# Nanobody replacements against a VRR-NUC domain-containing protein

The target is a VRR-NUC domain-containing protein.

Target sequence: MAEIPHVQNPVIAYAKSTGWFVRRVQWIGRVGAPDAVFSKKGAPTIWIEFKDEDSDTTLMQDREHARMLRAGMLVFVVSNAALGKVLLDRYDPDAI

Starting nanobody, numbered sequentially along the chain: EVQLVESGGGVVQPGGSLRLSCAASGFTLSSYYMYWYRQAAGIERELIAYIFPSGVIDYVDSVKGRFTISRDNSENTMYLQMNSLRAEDTGLYYCARSTPGLIVLSLRSSPFFHWGQGTLVTVSS

Predicted complex (target, then binder):
């Protein structure tokens, strides 16, 4: 769900320009999925929920993210576009 | 300035208990995602428990039912009550806070955390 265009759009655009495979995500019949998944050869797959700086994740999102963590998934909540790009670079094997 | 100070570590026999504290300064602890990690010799830091501003608490399977995370907002302090301690619980215990604008849920340590210096827990017969 594209709820925060000023955070989500720049981060997704940056990810694509630096070679990440990106898909927006929705669970069928379930709530709390992160907004998008990011994958690149040589990097862990990461899942990102986008929020504005004045919003918290919902209780249902927190519970689903906790389940995803227990399954070994890497989940982030990003409310700042610049930090989203830094996050991608940190896990990017091609970044300096 | 943001600081996290862990305390309460010590030497304890198997089956014993310890209560760790994480005193926070420079920020309001209840407004942040807060974590406990531990590190055994020669191993990467591993997540053991966390508490969110919403009140969501969870634990990794190896400590679930034995450890309890809590916080006292009036003292700006997070706690880890560790019961039924085992030799494999030996290690350096860290509290951590995420960077504002980026919240991390990861079993492994993150370069995006602010870390304390750690408190040592030794469980030995």

All the structures described here, and every gain, loss or unchanged result, are estimated by computation and have not been measured.

1. The first round makes two CDR3 replacements, Leu102Gly and Leu105Asn. Leu102 rests against target Phe76 and Leu83, while Leu105 touches target His65 and Val75 and forms a backbone hydrogen bond with the latter. The pair is computed to be unfavorable, so the starting sequence remains the working design. The variant cannot be placed reliably on the target. Losing two hydrophobic side chains is a likely cause, though their contributions cannot be separated.

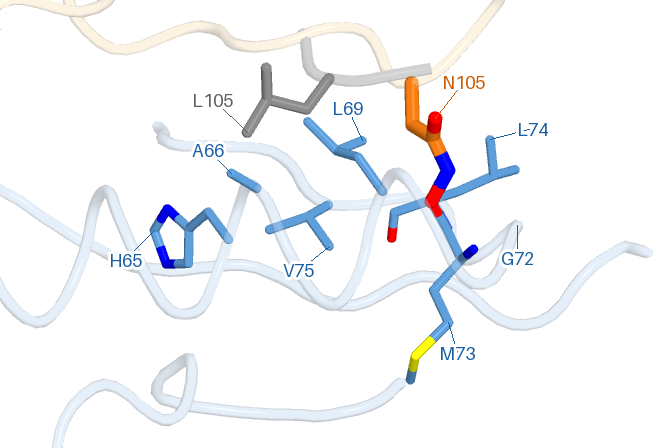
Leu105Asn near target His65, Leu69 and Val75, with the old side chain in gray, the new one in orange and target residues in blue. Dashes in these pictures mark polar contacts in a single prediction; the text follows the consensus of the predictions, so the two can differ.

2. Gly101Asn adds a side chain to a CDR3 residue that bonds to target Ser79, backbone to backbone. The predicted effect is neutral, and glycine stays. Asn101 keeps that bond, adds another to Ser79 and lies against target Asn80. These polar contacts may only repay the cost of taking the amide out of water.

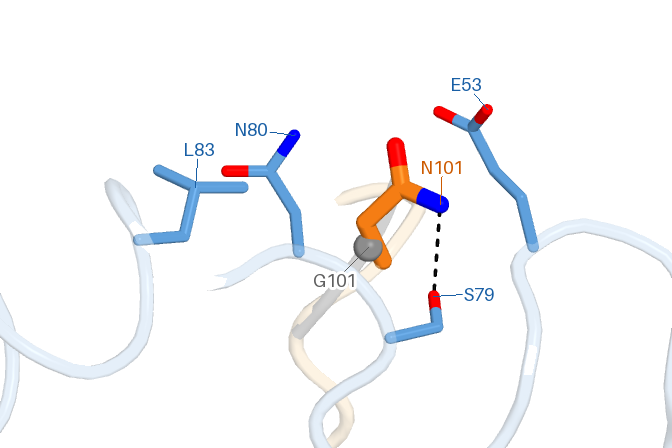
Gly101Asn beside target Glu53, Ser79, Asn80 and Leu83.

3. Pro100Arg is combined with Gly101Asn in CDR3. The proline only grazes target Leu83, and the glycine holds the backbone bond to target Ser79. The prediction is essentially unchanged, and neither replacement is kept. Asn101 contacts target Glu53, Ser79 and Asn80, but Arg100 merely brushes Glu53 and Leu83, so its charge apparently finds no firm partner.

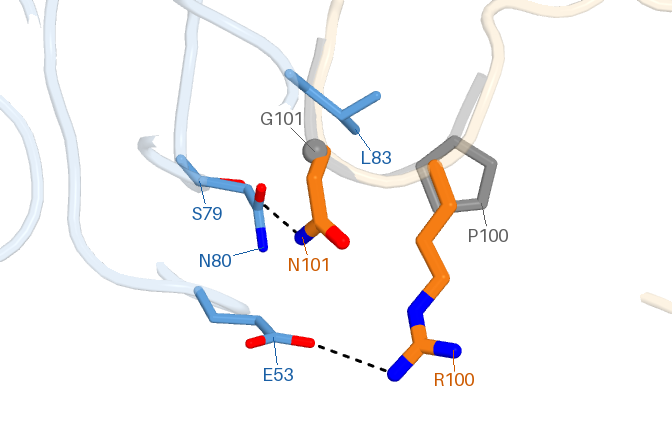
Pro100Arg and Gly101Asn with target Glu53, Ser79, Asn80 and Leu83.

4. Pro100Lys, on its own, replaces the same proline at the edge of target Leu83. It comes out ahead in the prediction and enters the working design. The lysine makes no more than glancing contact with Leu83 either, so the contacts do not explain the gain. A change in the loop's conformational preferences is possible, although arginine here brought no benefit alongside Asn101.

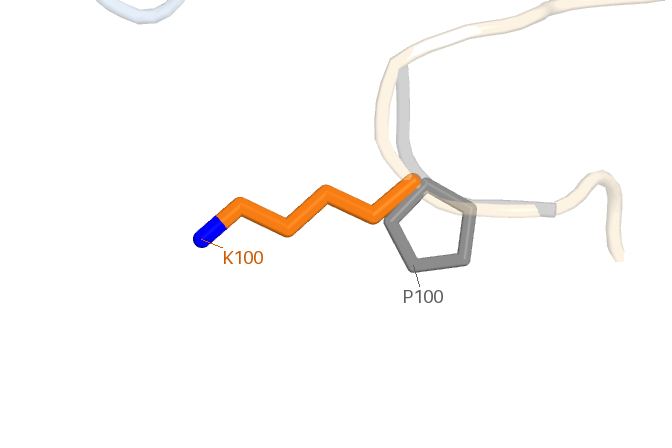
Pro100Lys, with no target residue near enough to be drawn.

5. Gly101Ile and Ile103Tyr enlarge two CDR3 residues. In the working design, Gly101 bonds to the backbone of target Ser79 and Asn80, and Ile103 pairs its backbone with that of target Val77 while also lying against it. The result is a large predicted loss, and both are dropped. No dependable binding mode emerges. Either a branched residue at 101 or a ring at 103 could disturb the close backbone pairing along the target's strand.

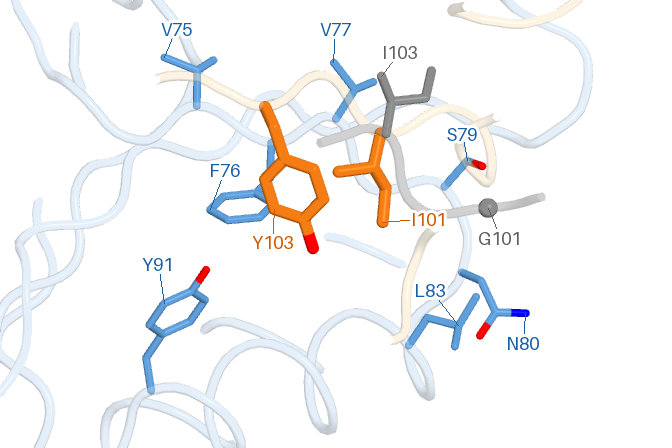
Gly101Ile and Ile103Tyr laid onto the earlier design's pose, near target Val77, Ser79 and Asn80.

6. Pro111Gly and Phe113Leu alter the far end of CDR3, where Pro111 leans on target Arg90 and Phe113 has no persistent target contact. The predicted effect is positive, and both are carried forward. Gly111 now hardly reaches Arg90, and Leu113 still has no steady partner. The benefit may come from how the loop settles, and it cannot be assigned to either replacement alone.

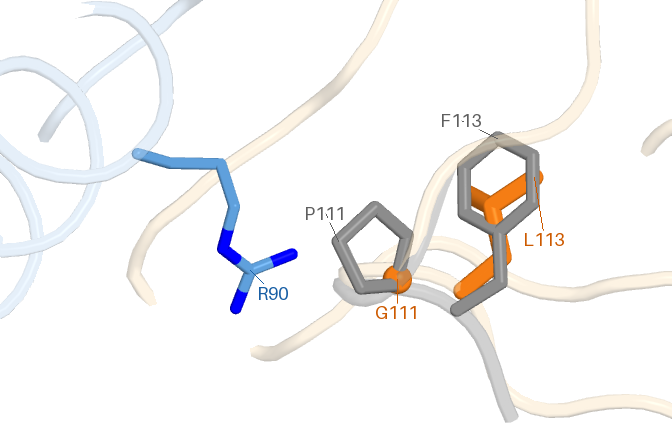
Pro111Gly and Phe113Leu with target Arg90.

7. Asp58Gln removes the charge from a CDR2 residue that lies against target Arg70 and forms a salt bridge with it. The variant is inferior by the score, so aspartate stays. Gln58 still hydrogen-bonds to Arg70 and touches target Ala66, but a neutral amide is probably a poor substitute for a carboxylate opposite this arginine.

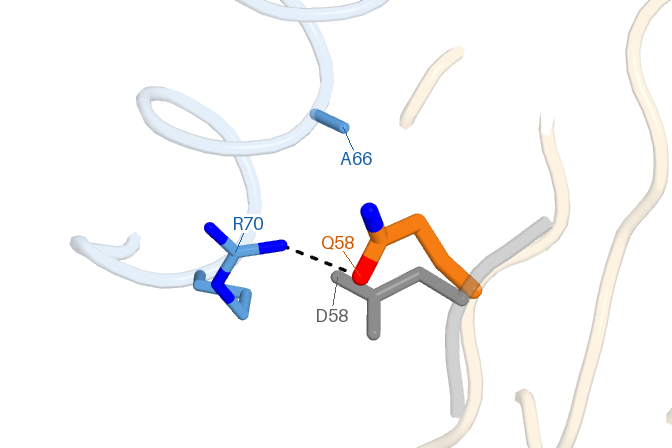
Asp58Gln beside target Ala66 and Arg70.

8. Gly101Arg puts a long, charged side chain on the residue whose backbone bonds to target Ser79. It is computed to be strongly unfavorable and is discarded. Arg101 keeps the backbone bond, forms a salt bridge with target Glu53 and touches Asn80 and Leu83, while binder Leu102 loses contact with target Leu87. These contacts hardly account for so large a loss. Fitting arginine next to binder Lys100 may strain the loop, and a new salt bridge evidently does not guarantee a gain.

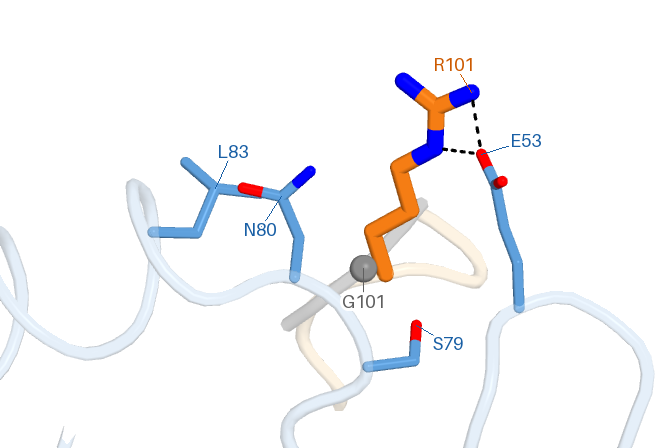
Gly101Arg among target Glu53, Ser79, Asn80 and Leu83.

9. Tyr50Lys in CDR2 and Phe112Asp in CDR3 exchange aromatic rings for charges. Tyr50 covers target Ala66 and Leu69 on one helix, and Phe112 sits against Val86, Leu87 and Arg90 on another. The pair comes out far behind in the prediction, leaving the working design as it is. The modelled complex has no well-defined arrangement. Both charges would face largely nonpolar surface, a plausible penalty at either site even with Arg90 near the aspartate.

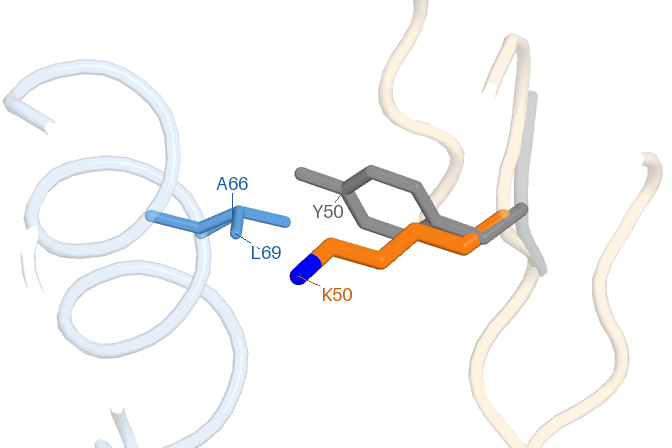
Tyr50Lys superposed on the earlier design's pose, with target Ala66 and Leu69.

10. This round pairs Thr99Tyr with Gly101His in CDR3. Thr99 just brushes target Leu83, and Gly101 offers only its backbone bond to target Ser79. The variant is superior by the score and becomes the working design. His101 retains that bond, adds a second to Ser79 and fits against target Glu53 and Asn80. Tyr99 has no stable target contact, and binder Phe112 slips off target Val86. A compact polar ring plausibly suits these polar loops, but the tyrosine could also contribute by shaping CDR3.

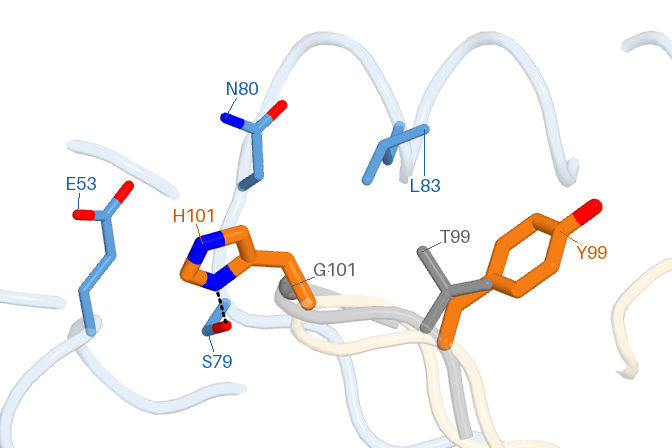
Thr99Tyr and Gly101His with target Glu53, Ser79, Asn80 and Leu83.

11. His101Asn comes with Leu105Pro. His101 engages target Glu53, Ser79 and Asn80, while Leu105 touches target His65, Leu69 and Val75 and bonds to the Val75 backbone. The predicted effect is strongly negative, and neither is kept. The variant's position on the target is uncertain. Proline is the likelier cause, since it lacks the amide hydrogen used in strand pairing and asparagine at 101 was tolerated earlier, but this round does not isolate it.

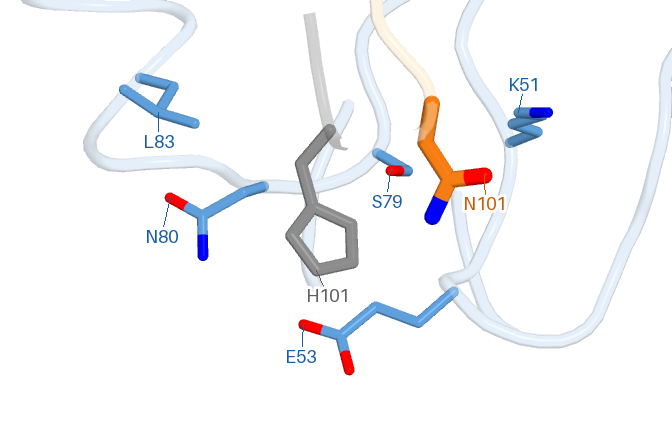
His101Asn laid onto the earlier design's pose, near target Glu53, Ser79 and Asn80.

12. Gly111Asp introduces a carboxylate where CDR3 only skims target Arg90. The variant comes out level in the prediction, so glycine remains. Asp111 does form a salt bridge with Arg90, but the attraction may be offset by the cost of desolvating the charges or restricting the loop.

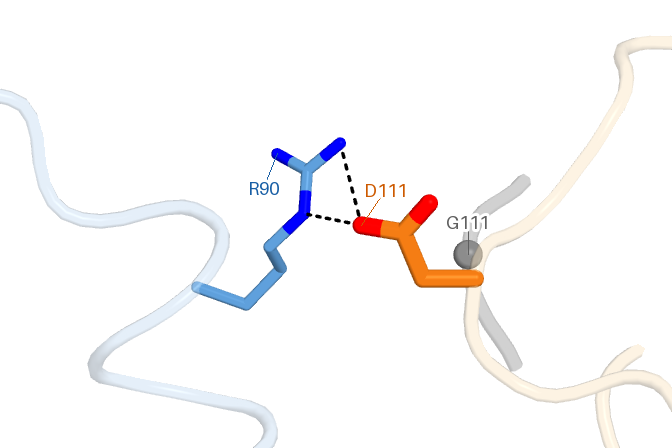
Gly111Asp opposite target Arg90.

13. Leu107Val shortens a CDR3 side chain that rests on target Leu69. This gives a predicted loss, and leucine is retained. Val107 still reaches Leu69, but binder Leu105 no longer does, and binder His101 settles closer to target Ser79. The shorter, beta-branched side chain probably covers this hydrophobic spot on the helix less well.

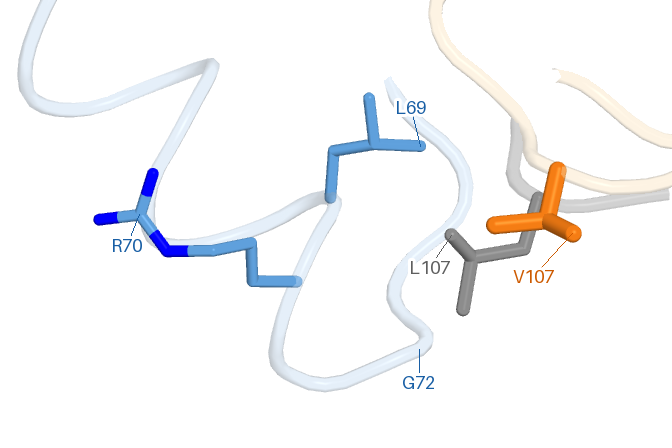
Leu107Val near target Leu69, Arg70 and Gly72.

14. Tyr33Leu replaces a CDR1 residue that hydrogen-bonds to target Thr57 and Asp62. The computed effect is about neutral, and the working design keeps tyrosine. Leu33 makes no lasting target contact, while binder Val56 picks up target Leu59 and Arg63. Either the tyrosine's bonds are worth little or the new packing compensates for them.

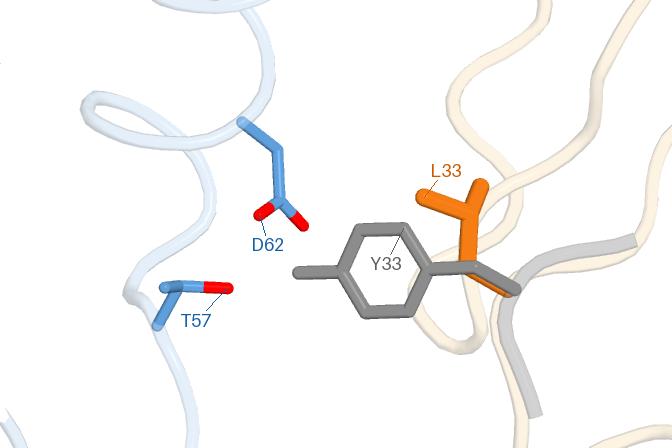
Tyr33Leu with target Thr57 and Asp62.

15. Tyr99Gly and His101Gly remove two CDR3 side chains, the first without a steady target partner and the second touching target Glu53, Ser79 and Asn80. The variant is far inferior by the score and is set aside. Of the contacts at these positions, only the backbone bond from 101 to Ser79 survives. Earlier working designs managed with Gly101, so beyond the lost histidine contacts, two nearby glycines may leave the loop too flexible.

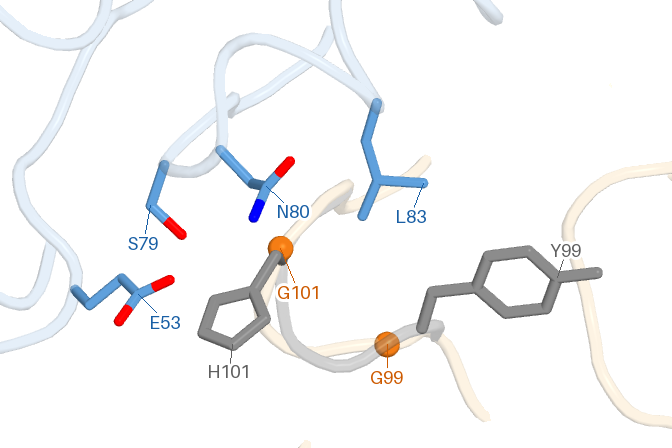
Tyr99Gly and His101Gly near target Glu53, Ser79, Asn80 and Leu83.

16. Phe52Met changes the CDR2 residue lying against target Asp62. It is computed to be favorable and joins the working design. Met52 keeps that contact, binder Asp58 gains target Ala66, and binder Phe112 regains target Val86. Meanwhile, binder Tyr33 loses its bond to target Thr57, and binder Leu105 leaves target Leu69. A flexible side chain in place of the rigid ring may let the nanobody seat more comfortably across both helices.

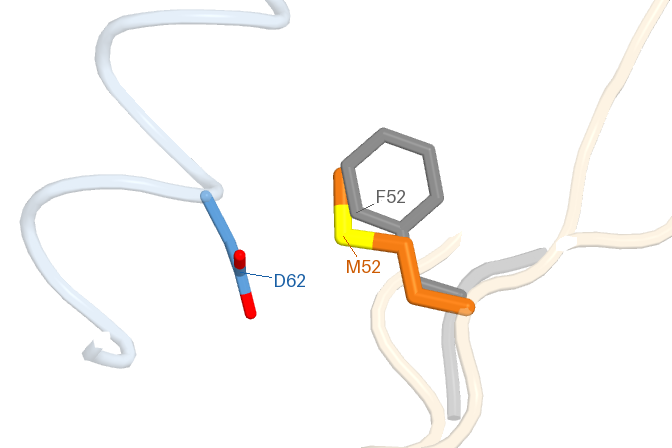
Phe52Met against target Asp62.

17. His101Asn is now paired with Leu105Phe. His101 contacts target Glu53, Ser79 and Asn80, and Leu105 lies against target His65 and Val75, bonding to the latter's backbone. The pair comes out behind in the prediction and is not adopted. Both backbone bonds persist, Asn101 adds a hydrogen bond to Glu53, and Phe105 reaches target Leu69. However, binder Asp58 loses its packing against target Ala66 and Arg70. The larger ring may shift the binder on that helix, though losing histidine could matter too.

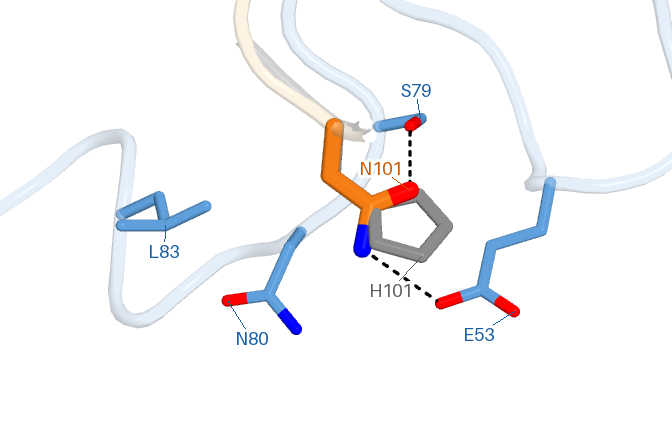
His101Asn beside target Glu53, Ser79, Asn80 and Leu83.

18. Ile103Gln and Val104Ile change the CDR3 stretch running along the target's strand. Ile103 touches target Val77 and bonds to its backbone, and Val104 rests on target Phe76. The predicted loss is large, and both are rejected. The local contacts survive, but binder Leu47, Asp58 and Leu102 lose target Leu69, Ala66 and Leu83, respectively. Binder Leu105 gains Leu69, and binder Lys64 approaches the like charge of target Arg70. This suggests a shift of the whole interface, prompted by polarity at 103, bulk at 104 or both.

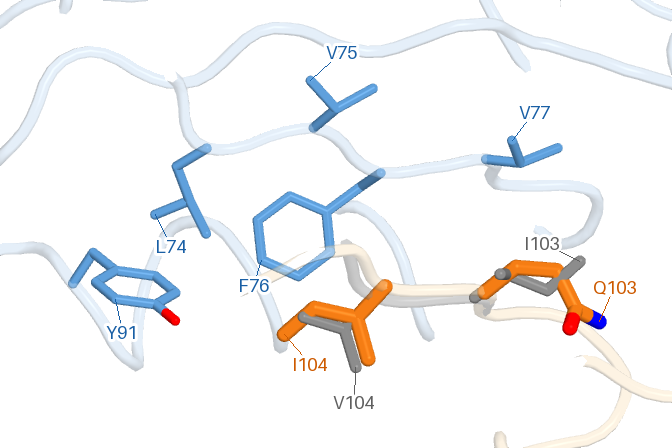
Ile103Gln and Val104Ile alongside target Val75, Phe76, Val77 and Tyr91.

19. Ile103Glu is made together with Phe112Tyr. Ile103 lies against target Val77, and Phe112 against target Val86, Leu87 and Arg90. The combination is computed to be highly unfavorable, and the working design stands. Tyr112 keeps the ring's contacts and adds a hydrogen bond to the Val86 backbone, whereas Glu103 retains only its backbone bond. Binder Leu105 trades packing against target Val75 for Leu69, and binder Asp58 and Leu102 lose target Ala66 and Leu83, respectively. A charge beside the nonpolar strand is the more plausible cause, although the tyrosine is not tested alone.

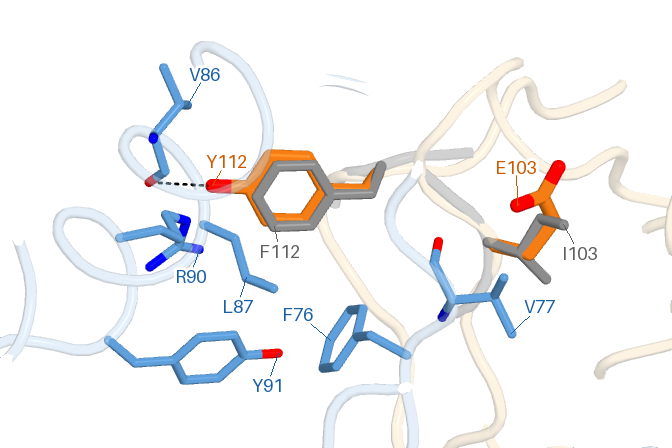
Ile103Glu and Phe112Tyr with target Val77, Val86, Leu87 and Arg90.

The best design overall is the one from round 16, which comes out far ahead of the start in the prediction and has a confidently modelled interface. It carries Phe52Met, Thr99Tyr, Pro100Lys, Gly101His, Pro111Gly and Phe113Leu.

Final sequence: EVQLVESGGGVVQPGGSLRLSCAASGFTLSSYYMYWYRQAAGIERELIAYIMPSGVIDYVDSVKGRFTISRDNSENTMYLQMNSLRAEDTGLYYCARSYKHLIVLSLRSSGFLHWGQGTLVTVSS

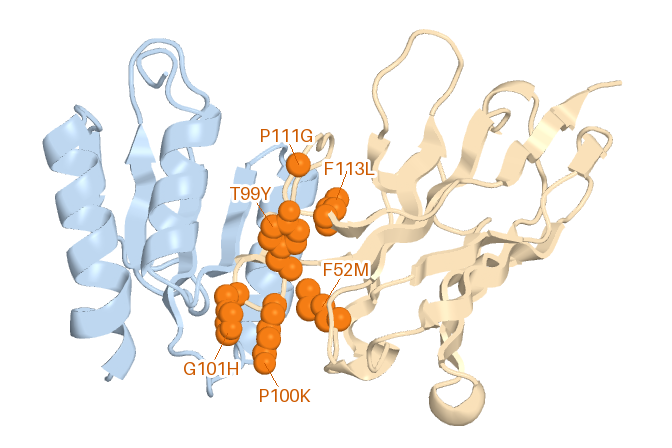
The final complex, with the target in pale blue, the binder in pale orange and side chains that differ from the start as orange spheres.

The predictions favor a binder whose CDR3 runs along the target's strand and adjoining loop, with backbone bonds from positions 101, 103 and 105 to target Ser79, Val77 and Val75. Aliphatic side chains at binder 102 to 105 cover that strand and neighboring His65 and Leu83. On one target helix, Leu69 is met by binder Leu47, Tyr50 and Leu107, with leucine preferred to valine at 107. Along the same helix, the predictions favor methionine at binder 52 against Asp62 and a carboxylate at binder 58 opposite Arg70. Binder Phe112 supplies an aromatic ring to the other helix, at Val86, Leu87 and Arg90.

Around this core, the favored binder residues are Lys100, His101 together with Tyr99, and Gly111 together with Leu113. Several of these scarcely meet the target and may act through loop shape. The predictions argue against arginine at 101 and against glycine at both 99 and 101. On the evidence of paired replacements only, they also discourage stripping the side chain from 102, polar or aromatic residues at 103 and 105, proline at 105, and charges at 50 and 112. Extra hydrogen bonds or salt bridges at the rim bring no predicted gain by themselves, so preserving the backbone pairing and its hydrophobic cover comes first.